Nanobody substitutions at a kinase surface

The target was a kinase, or possibly one domain of it, with this sequence: MSQSQRFGAQHPQAAGPDAGHHPRAATLLLMVGLPGAGKTTRAKELAATHRALRLTPDHWMIPLFGDSTADGRRWVLEGRLISVALQALRLGTSVVLDYGLWSRDERSALRWLARSVGASCQVVYLPVDRDVQLARIAHRQETTPHQTFPMSEADLDAWREQFQVPDAAELDGGEIPTPPPGWPGWQEWAVDTWPSCTDS

The site spanned helices and loops, mixing tryptophans with charged side chains. The binder was a 120-residue nanobody that began as: QVKLQQSGGGLVQPGGSLRLSCAASESLSNVAKMGWYRQAPGNQRELVATINRVGRIYYADSVKGRFTISRDNAKNTVYLQMNNLEPGDTAVYYCNLKLFYYEYASMDYWGQGTQVTVSS

Backbone model:
Amino acid sequence: MSQSQRFGAQHPQAAGPDAGHHPRAATLLLMVGLPGAGKTTRAKELAATHRALRLTPDHWMIPLFGDSTADGRRWVLEGRLISVALQALRLGTSVVLDYGLWSRDERSALRWLARSVGASCQVVYLPVDRDVQLARIAHRQETTPHQTFPMSEADLDAWREQFQVPDAAELDGGEIPTPPPGWPGWQEWAVDTWPSCTDS
Amino acid sequence: QVKLQQSGGGLVQPGGSLRLSCAASESLSNVAKMGWYRQAPGNQRELVATINRVGRIYYADSVKGRFTISRDNAKNTVYLQMNNLEPGDTAVYYCNLKLFYYEYASMDYWGQGTQVTVSS
């Protein structure tokens, strides 16, 4: 019963006895690396350490559609998982996104989206040398052939050409660059790339 | 590897029209989005228009109402209809596809570029 008790005054918030419903700071962790870099192992470790929800598109695509692309529906599904991630972050739950994220624009959009909901974002880059990558993929093909894909050296070279290595600003949680020229913002860019990544 | 073959540019007077085409060597079924970008000398490449997986279209403010992007999946082709062209539209125009290809790789493919020149 204080001085704010006037015409149309809002009711003061009563102090509750409930514990454990407080929001916590949350982090979006972006797993970044080429095939054979060890992303899945590191993602599991980070999820345990951060008590984080781990979102891996294939864990959804394969049971729902029987394949990892489903005639491009993967882009829509990835958008829905980003929406789930943003909701979890708002609730104080950290998230590990085990996505491809080879492009700087994709990473910048996700860094911006995490910031837009009050969360931090950490880019977790796992580099792998070409020869180490080849050896790891050959070992997986030998030991777990049903869990791996055949890969040629030409495939590896094409992937390395497309892959944009995270820079210092990305790794240190620094400034997020502006979107590519012609885009008004990262939200518009993200919705264009991942339909339904927001609920709007 | 996807290859993109562009066509349809040229010289046109202000107020004129051109249609750009970009034919892909493979099916567009895994495409997240396709788009047109342009680059004038001394400038960065900039967005013109995109059409995404669910058919949502985005236009840069400078071309809204004058340009129309479309796609023909049966021909694996994306188009840009450019009307009421202005000298400021003079640039090399590039088509782009972003698609998911093997092993969760998101890849960007670019056409070779098509010159559009708008001059009196």
């Amino acid at each position: 019963m204080s001085q704010s008790q006037r015409f149309g005054a809002q009711h003061p918030q009563a102090a509750g006895p409930d514990a454990g419903h407080h929001p916590r700071a949350a982090t979006l962790l972006l797993m970044v690396g080429l095939p054979g870099a060890g992303k899945t192992t590191r993602a599991k470790e980070l999820a345990a350490t951060h008590r984080a929800l781990r979102l891996t598109p294939d864990h959804w695509m394969i049971p729902l559609f029987g394949d990892s692309t489903a005639d491009g529906r993967r882009w829509v599904l990835e958008g829905r998982l980003i929406s789930v991630a943003l909701q979890a972050l708002r609730l104080g739950t950290s998230v590990v996104l085990d996505y491809g994220l080879w492009s700087r624009d994709e990473r910048s959009a996700l860094r911006w989206l995490a910031r837009s909901v009050g969360a931090s974002c950490q880019v977790v880059y796992l580099p792998v040398d070409r020869d180490v990558q080849l050896a790891r993929i050959a070992h997986r093909q030998e030991t777990t052939p049903h869990q791996t894909f055949p890969m040629s050296e030409a495939d590896l070279d094409a992937w390395r050409e497309q892959f944009q290595v995270p820079d210092a600003a990305e790794l240190d949680g620094g400034e997020i660059p502006t979107p590519p020229p012609g885009w008004p913002g990262w939200q518009e860019w993200a919705v264009d790339t991942w339909p339904s990544c927001t609920d709007s | 590897q996807v290859k993109l073959q562009q066509s349809g540019g040229g010289l046109v007077q202000p107020g004129g029209s051109l249609r750009l085409s970009c034919a892909a060597s493979e099916s567009l079924s895994n495409v997240a989005k396709m788009g047109w970008y342009r680059q004038a000398p001394g400038n960065q490449r900039e967005l013109v228009a995109t059409i995404n997986r669910v058919g949502r279209i985005y236009y840069a403010d400078s071309v809204k109402g004058r340009f129309t992007i479309s796609r023909d999946n049966a021909k694996n082709t994306v188009y840009l209809q450019m009307n009421n062209l202005e000298p400021g539209d003079t640039a090399v125009y590039y088509c782009n596809l972003k698609l998911f290809y093997y092993e969760y790789a998101s890849m960007d493919y670019w056409g070779q570029g098509t010159q559009v020149t708008v001059s009196s």

All structures and binding effects were computed rather than measured, and may be mistaken. Numbering is sequential along each chain, without an antibody scheme. Substitutions were always in the binder, and each candidate was compared with the parent sequence, the best design up to that point.

1. The first candidate combined Asn52→Val, Ser106→Tyr and Asp108→Ser. Asn52 in CDR2 had hydrogen-bonded to the backbone of target Asp192; in CDR3, Ser106 had bonded to target Glu106, and the Asp108 backbone to target Gln162. The prediction was that these substitutions may render the binder less potent, and they were dropped. Val52 only grazed Asp192, Tyr106 bonded to target Glu78 instead, and Ser108 kept the backbone bond. Losing the original polar contacts at 52 and 106 probably hurt.

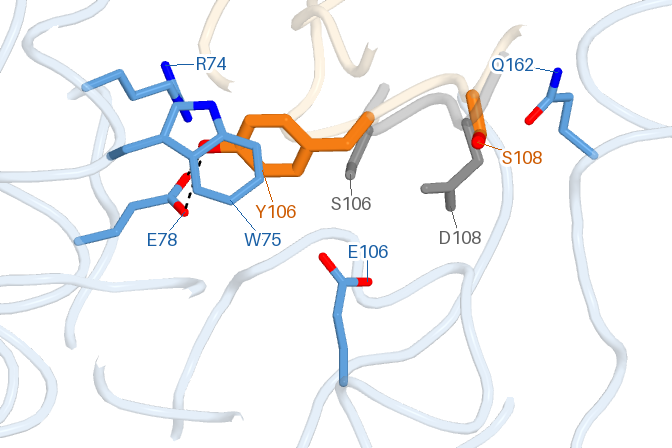
Ser106→Tyr and Asp108→Ser near target Trp75, Glu78, Glu106 and Gln162, with old side chains gray, new ones orange and target residues blue. Here and below, any dashes link polar atoms that lie close in one sampled model; some don't hold up in repeat predictions, and the text doesn't count them.

2. Ala32→Ile and Lys33→Arg in CDR1 accompanied Lys98→Ala in CDR3. Ala32 and Lys98 had rested against target Trp75, while Lys33 and Lys98 had formed salt bridges with target Asp192 and Glu106, respectively. The variant showed poorer predicted binding and was set aside. Ile32 reached target Thr193 and Arg33 kept the Asp192 bridge, but Ala98 had no lasting contact, suggesting that a methyl group was too small there.

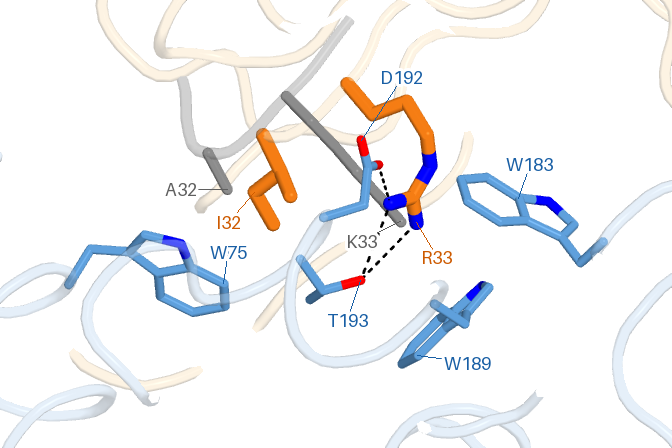
Lys33→Arg and Ala32→Ile near target Trp75, Trp183, Asp192 and Thr193.

3. Next came Ala32→Lys, Arg53→His, Tyr58→Ile and Lys98→Ile. Ala32 had touched target Trp75 and Lys98 target Glu106; in CDR2, Arg53 had met target Asp71 and Gly72, and Tyr58 target Trp183 and Pro184. Bearing these substitutions, the binder was predicted to bind about as strongly, so the parent sequence stayed. His53 lay against target Trp75 and Pro195, and Ile58 retained Trp183. Ile98 contributed little contact, but Lys32 paired with target Glu78 and Glu106, perhaps replacing the lost charge.

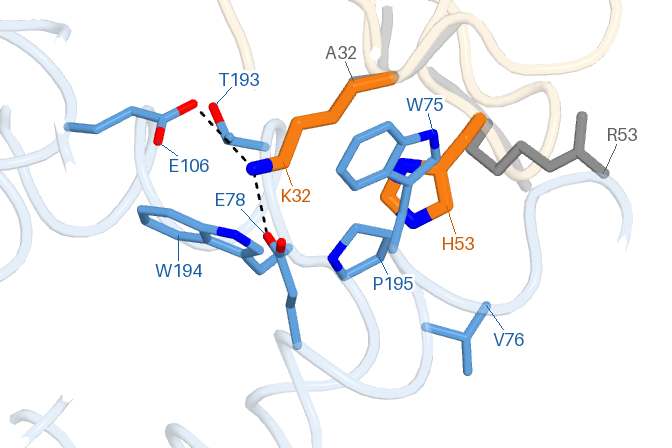
Arg53→His and Ala32→Lys near target Trp75, Glu78, Glu106 and Pro195.

4. This candidate carried Tyr58→Arg, Tyr104→Val and Met107→Leu. Tyr58 had covered target Trp183 and Pro184; in CDR3, Tyr104 had merely brushed target Asp58, Arg74 and Gly100, and Met107 had met target Trp159 and Gln162. With these changes, predicted affinity climbed, and all were carried forward. Arg58 kept Trp183 and formed a salt bridge with target Asp192, as did binder Arg56, although binder Lys33 lost its own. Val104 settled against target Trp102 and Trp159, and Leu107 also reached Trp102. Charge pairing and nonpolar packing could each have helped.

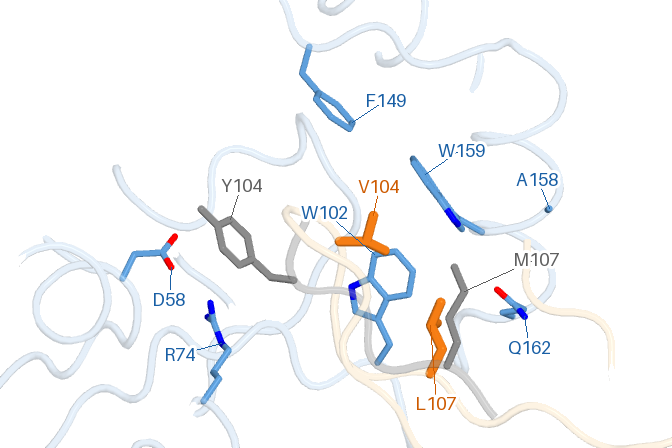
Tyr104→Val and Met107→Leu near target Trp102, Trp159 and Gln162.

5. Arg56→Leu, Leu99→Phe, Tyr101→Phe and Ser106→Leu were made together. On the target, Arg56 had paired with Asp192, Leu99 had grazed Trp75, Tyr101 had touched Trp159, and Ser106 had bonded to Glu106. In predicted binding, the variant was severely impaired, and it was discarded. Neither phenylalanine held a contact, and the leucines could not reproduce the salt bridge or hydrogen bond. Placing hydrocarbon beside the target's carboxylates was a likely cost.

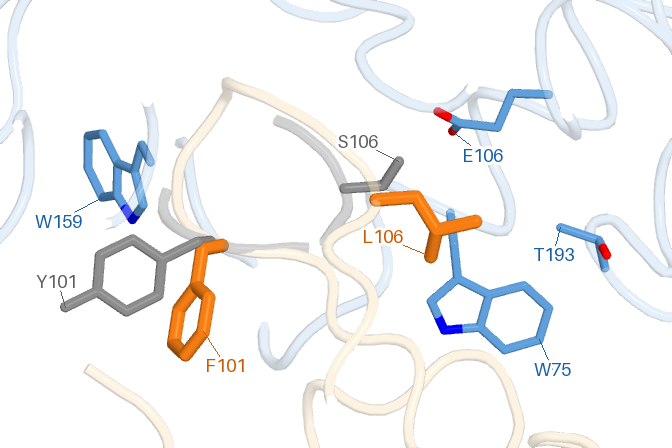
Ser106→Leu and Tyr101→Phe near target Trp75, Glu106 and Trp159.

6. CDR3 received Leu99→Gln, Phe100→Trp, Leu107→Met and Tyr109→Ser. Phe100 had lain against target Thr69, Arg74 and Trp75, and Leu107 against target Trp102 and Gln162; the others had made only glancing contact. In the models, this binder performed much like the parent sequence, which was retained. Trp100 kept the same partners and Met107 added target Trp159, so the packing was apparently close to equivalent.

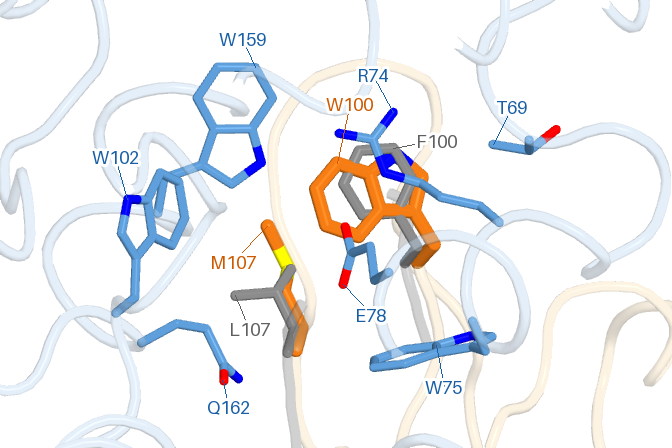
Phe100→Trp and Leu107→Met near target Arg74, Trp75, Trp102 and Trp159.

7. The substitutions were Asn52→Ile, Arg58→Asp, Tyr101→Leu and Val104→Leu. Asn52 and Arg58 had engaged target Asp192, while Tyr101 and Val104 had leaned on target Trp159. Modelling suggested that the set may render the binder far less potent, and it was rejected. The binder could not be placed reliably, leaving no contacts to explain the result. Removing a hydrogen-bonding group and adding negative charge near Asp192 were plausible causes.

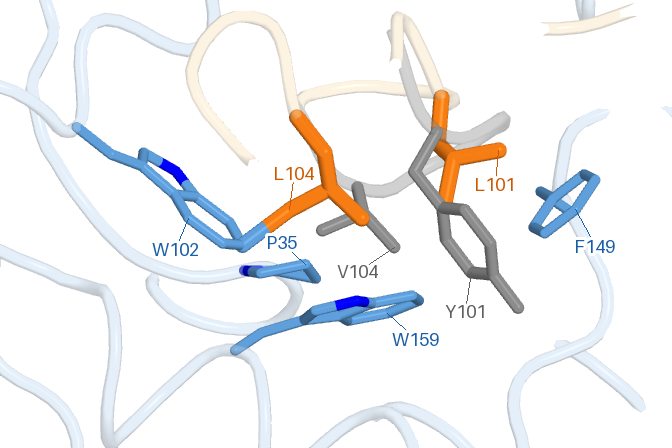
Val104→Leu and Tyr101→Leu with target Pro35, Trp102, Phe149 and Trp159.

8. Lys33→Arg and Lys98→Ala returned with Phe100→Tyr. Lys33 had contacted target Trp189, Asp192 and Thr193; Lys98, target Trp75, Glu106 and Trp189; and Phe100, target Thr69, Arg74 and Trp75. The variant showed poorer computed binding and was not kept. Arg33 formed a salt bridge with Asp192 and Tyr100 hydrogen-bonded to target Arg74 and Glu78, but Ala98 again lost touch with the target, which may have outweighed those gains.

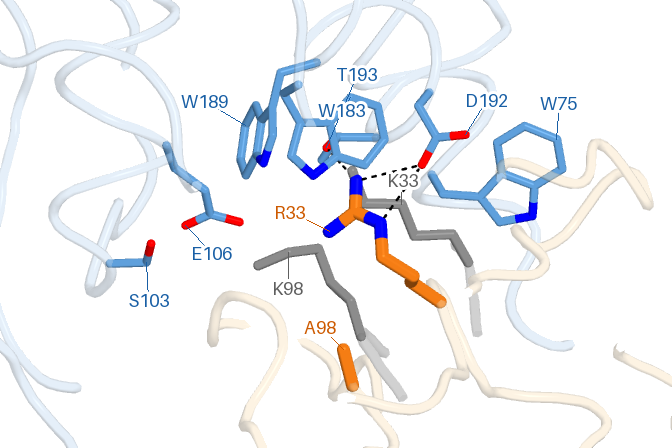
Lys33→Arg and Lys98→Ala near target Glu106, Trp189, Asp192 and Thr193.

9. Ser29→Gly in CDR1 joined Arg53→Gly and Val54→Phe in CDR2. Ser29 and Arg53 had bonded to the backbone of target Gly72, and Val54 had touched target Pro195. Bearing these substitutions, the binder was expected to bind with roughly unchanged strength, and the parent sequence stood. The glycines made little or no contact, while Phe54 spread across target Trp75, Pro195 and Ser196, possibly offsetting the lost bonds.

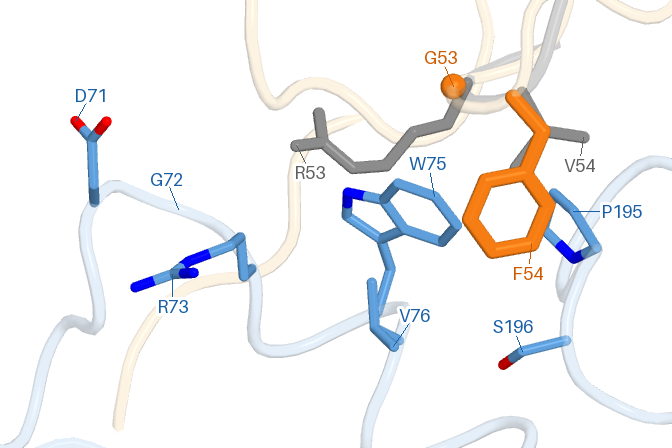
Arg53→Gly and Val54→Phe near target Gly72, Trp75, Pro195 and Ser196.

10. Asn52→Phe came with Tyr102→Asn and Ala105→Leu in CDR3. The original residues had contacted target Asp192, Thr69 and Trp102, respectively. Where these changes were made, predicted affinity fell steeply, and none was retained. No dependable model of the complex emerged, so the cause was uncertain. A bulky ring replacing the hydrogen-bonding Asn52 was one suspect, and crowding by Leu105 another.

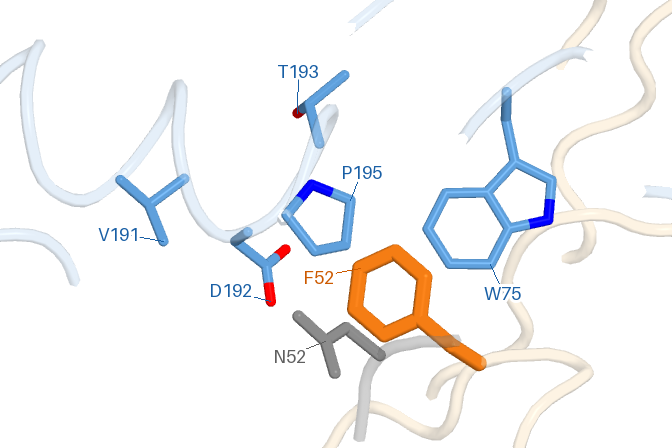
Asn52→Phe with target Val191, Asp192, Thr193 and Pro195.

11. This candidate brought together Ala32→Ile, Lys33→Arg and Phe100→Tyr. Ala32 and Phe100 had touched target Trp75, and Lys33 had sat against target Asp192 without a salt bridge. Binding-wise, the variant was predicted to be improved, and it became the parent sequence. Ile32 spanned target Trp75 and Thr193, Arg33 paired with Asp192 while lying on target Trp183, and Tyr100 hydrogen-bonded to target Arg74 and Glu78. Fuller packing and added polar bonds probably helped. Each substitution had appeared earlier alongside Lys98→Ala, which pointed to that alanine as the liability in candidates 2 and 8.

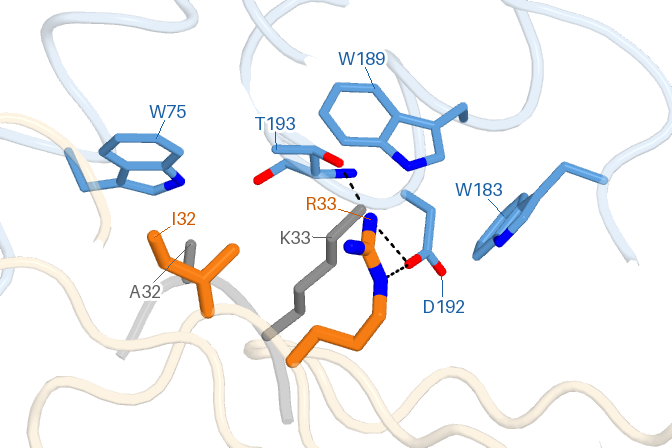
Lys33→Arg and Ala32→Ile near target Trp75, Trp183, Asp192 and Thr193.

12. Arg53→Ser, Lys98→Trp, Glu103→Ser and Ser106→Thr followed. Arg53 had touched target Gly72, Lys98 by then only skimmed target Ser103 and Glu106, Glu103 had sat near target Asp58 and Phe149, and Ser106 had bonded to target Glu106. This binder outperformed the parent sequence in the predictions and replaced it. Trp98 packed against target Glu106, Trp189 and Thr193, and the backbone of binder Ser103 bonded to target Arg74. Thr106 preserved the Glu106 bond, while Ser53 made scant contact. Filling the space at 98 and relieving repulsion from Asp58 were both reasonable explanations, though neither was tested alone.

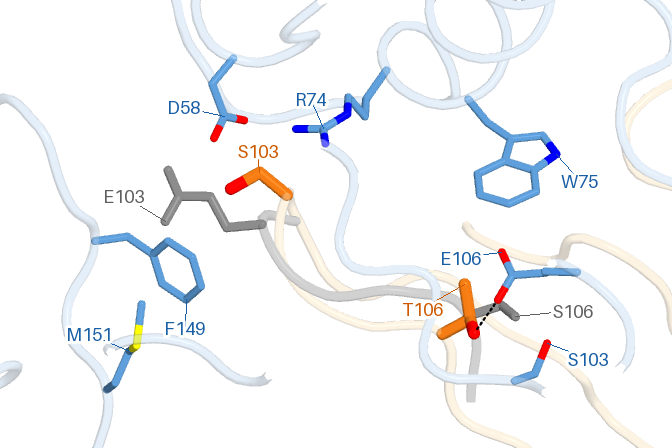
Glu103→Ser and Ser106→Thr near target Asp58, Arg74, Trp75 and Glu106.

13. The next set was Arg58→Phe, Tyr100→Pro, Ala105→Val and Leu107→Phe. Arg58 and Tyr100 had bonded to the target backbone at Gly182 and Gly72, respectively; Ala105 had touched target Trp102, and Leu107 target Trp159 and Gln162. The calculations indicated that these changes may render the binder less potent, and they were dropped. Phe58, Val105 and Phe107 all widened their packing, but those hydrogen bonds disappeared and Pro100 scarcely reached target Trp75. Extra nonpolar contact apparently did not compensate, and proline may also have strained CDR3.

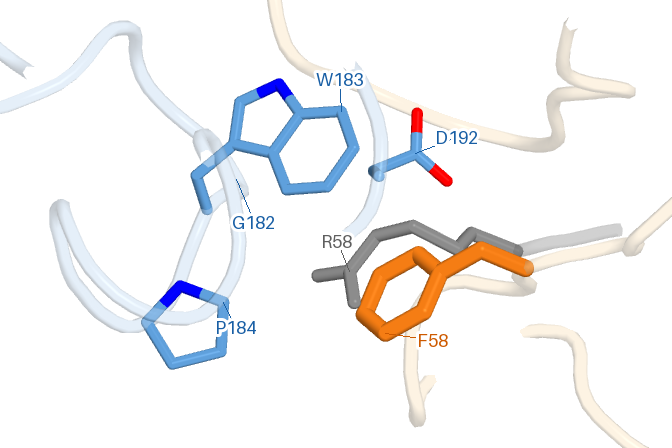
Arg58→Phe near target Gly182, Trp183, Pro184 and Asp192.

14. Asn52→Ser, Ser103→Leu and Tyr109→Phe were combined. Asn52 had bonded to the backbone and side chain of target Asp192, binder Ser103 had bonded to target Arg74, and Tyr109 had brushed target Gln162. The variant showed poorer modelled binding and was set aside. Ser52 touched Asp192 without bonding, binder Arg33 lost its salt bridge there, and Leu103 traded Arg74 for target Thr69; Phe109 changed little. Serine may have been too short to sustain the network around Asp192.

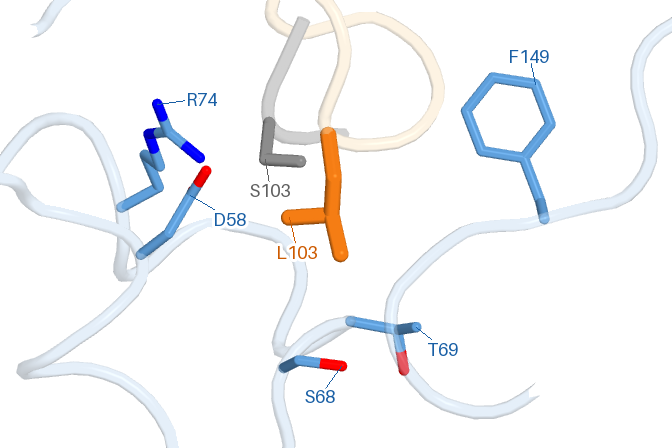
Ser103→Leu near target Asp58, Thr69 and Arg74.

15. CDR3 received Tyr102→Met, Ser103→Asn, Thr106→Ile and Tyr109→Phe. Tyr102 had rested on target Thr69 and Phe149, Ser103 and Thr106 had bonded to target Arg74 and Glu106, respectively, and Tyr109 had grazed target Gln162. With these substitutions, predicted affinity declined, and the parent sequence stayed. Met102 moved to target Asp155, Asn103 had no stable partner, and Phe109 packed against Gln162. Ile106 still touched Glu106 but lacked a hydroxyl to bond with it, a plausible part of the loss.

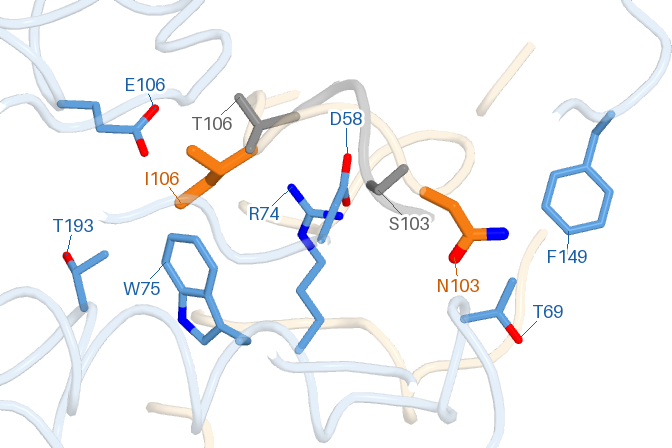
Thr106→Ile and Ser103→Asn near target Arg74, Trp75 and Glu106.

Candidate 12 was the best design overall, with far better predicted binding than the starting nanobody. It accumulated the substitutions of candidates 4, 11 and 12, giving this sequence: QVKLQQSGGGLVQPGGSLRLSCAASESLSNVIRMGWYRQAPGNQRELVATINSVGRIRYADSVKGRFTISRDNAKNTVYLQMNNLEPGDTAVYYCNLWLYYYSVATLDYWGQGTQVTVSS

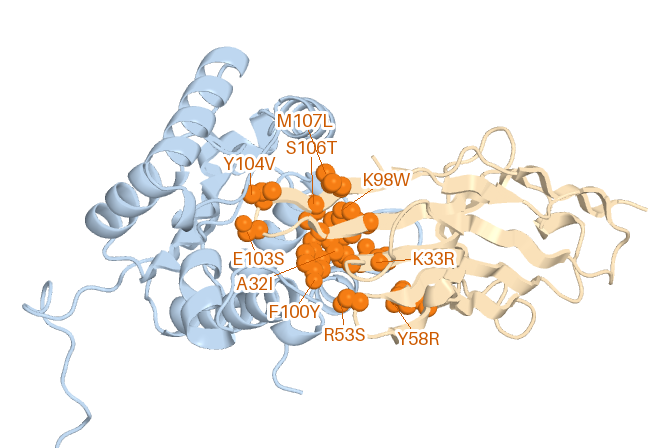
The final complex, with the target pale blue, the binder pale orange and side chains that differ from the start as orange spheres.

The predictions favored polar partners for the target's acidic residues. Binder Arg33 and Asn52 held target Asp192, and a small hydroxyl side chain at binder position 106, serine or threonine, served target Glu106. Binder Arg58 and Tyr100 each combined a bond to the target backbone with packing on a tryptophan, Trp183 and Trp75 respectively. Around these, the models favored aliphatic or aromatic cover: binder Ile32 on target Trp75, binder Trp98 on target Trp189, and binder Tyr101, Val104 and Leu107 around target Trp159.

Because substitutions always came in groups, individual preferences remained inferences. Binder positions 53 and 107 tolerated some variety. The predictions argued against replacing Asn52, shrinking position 98 to alanine, putting proline at 100 or a bulky or purely nonpolar residue at 106, and bringing acidic side chains near target Asp58 or Asp192.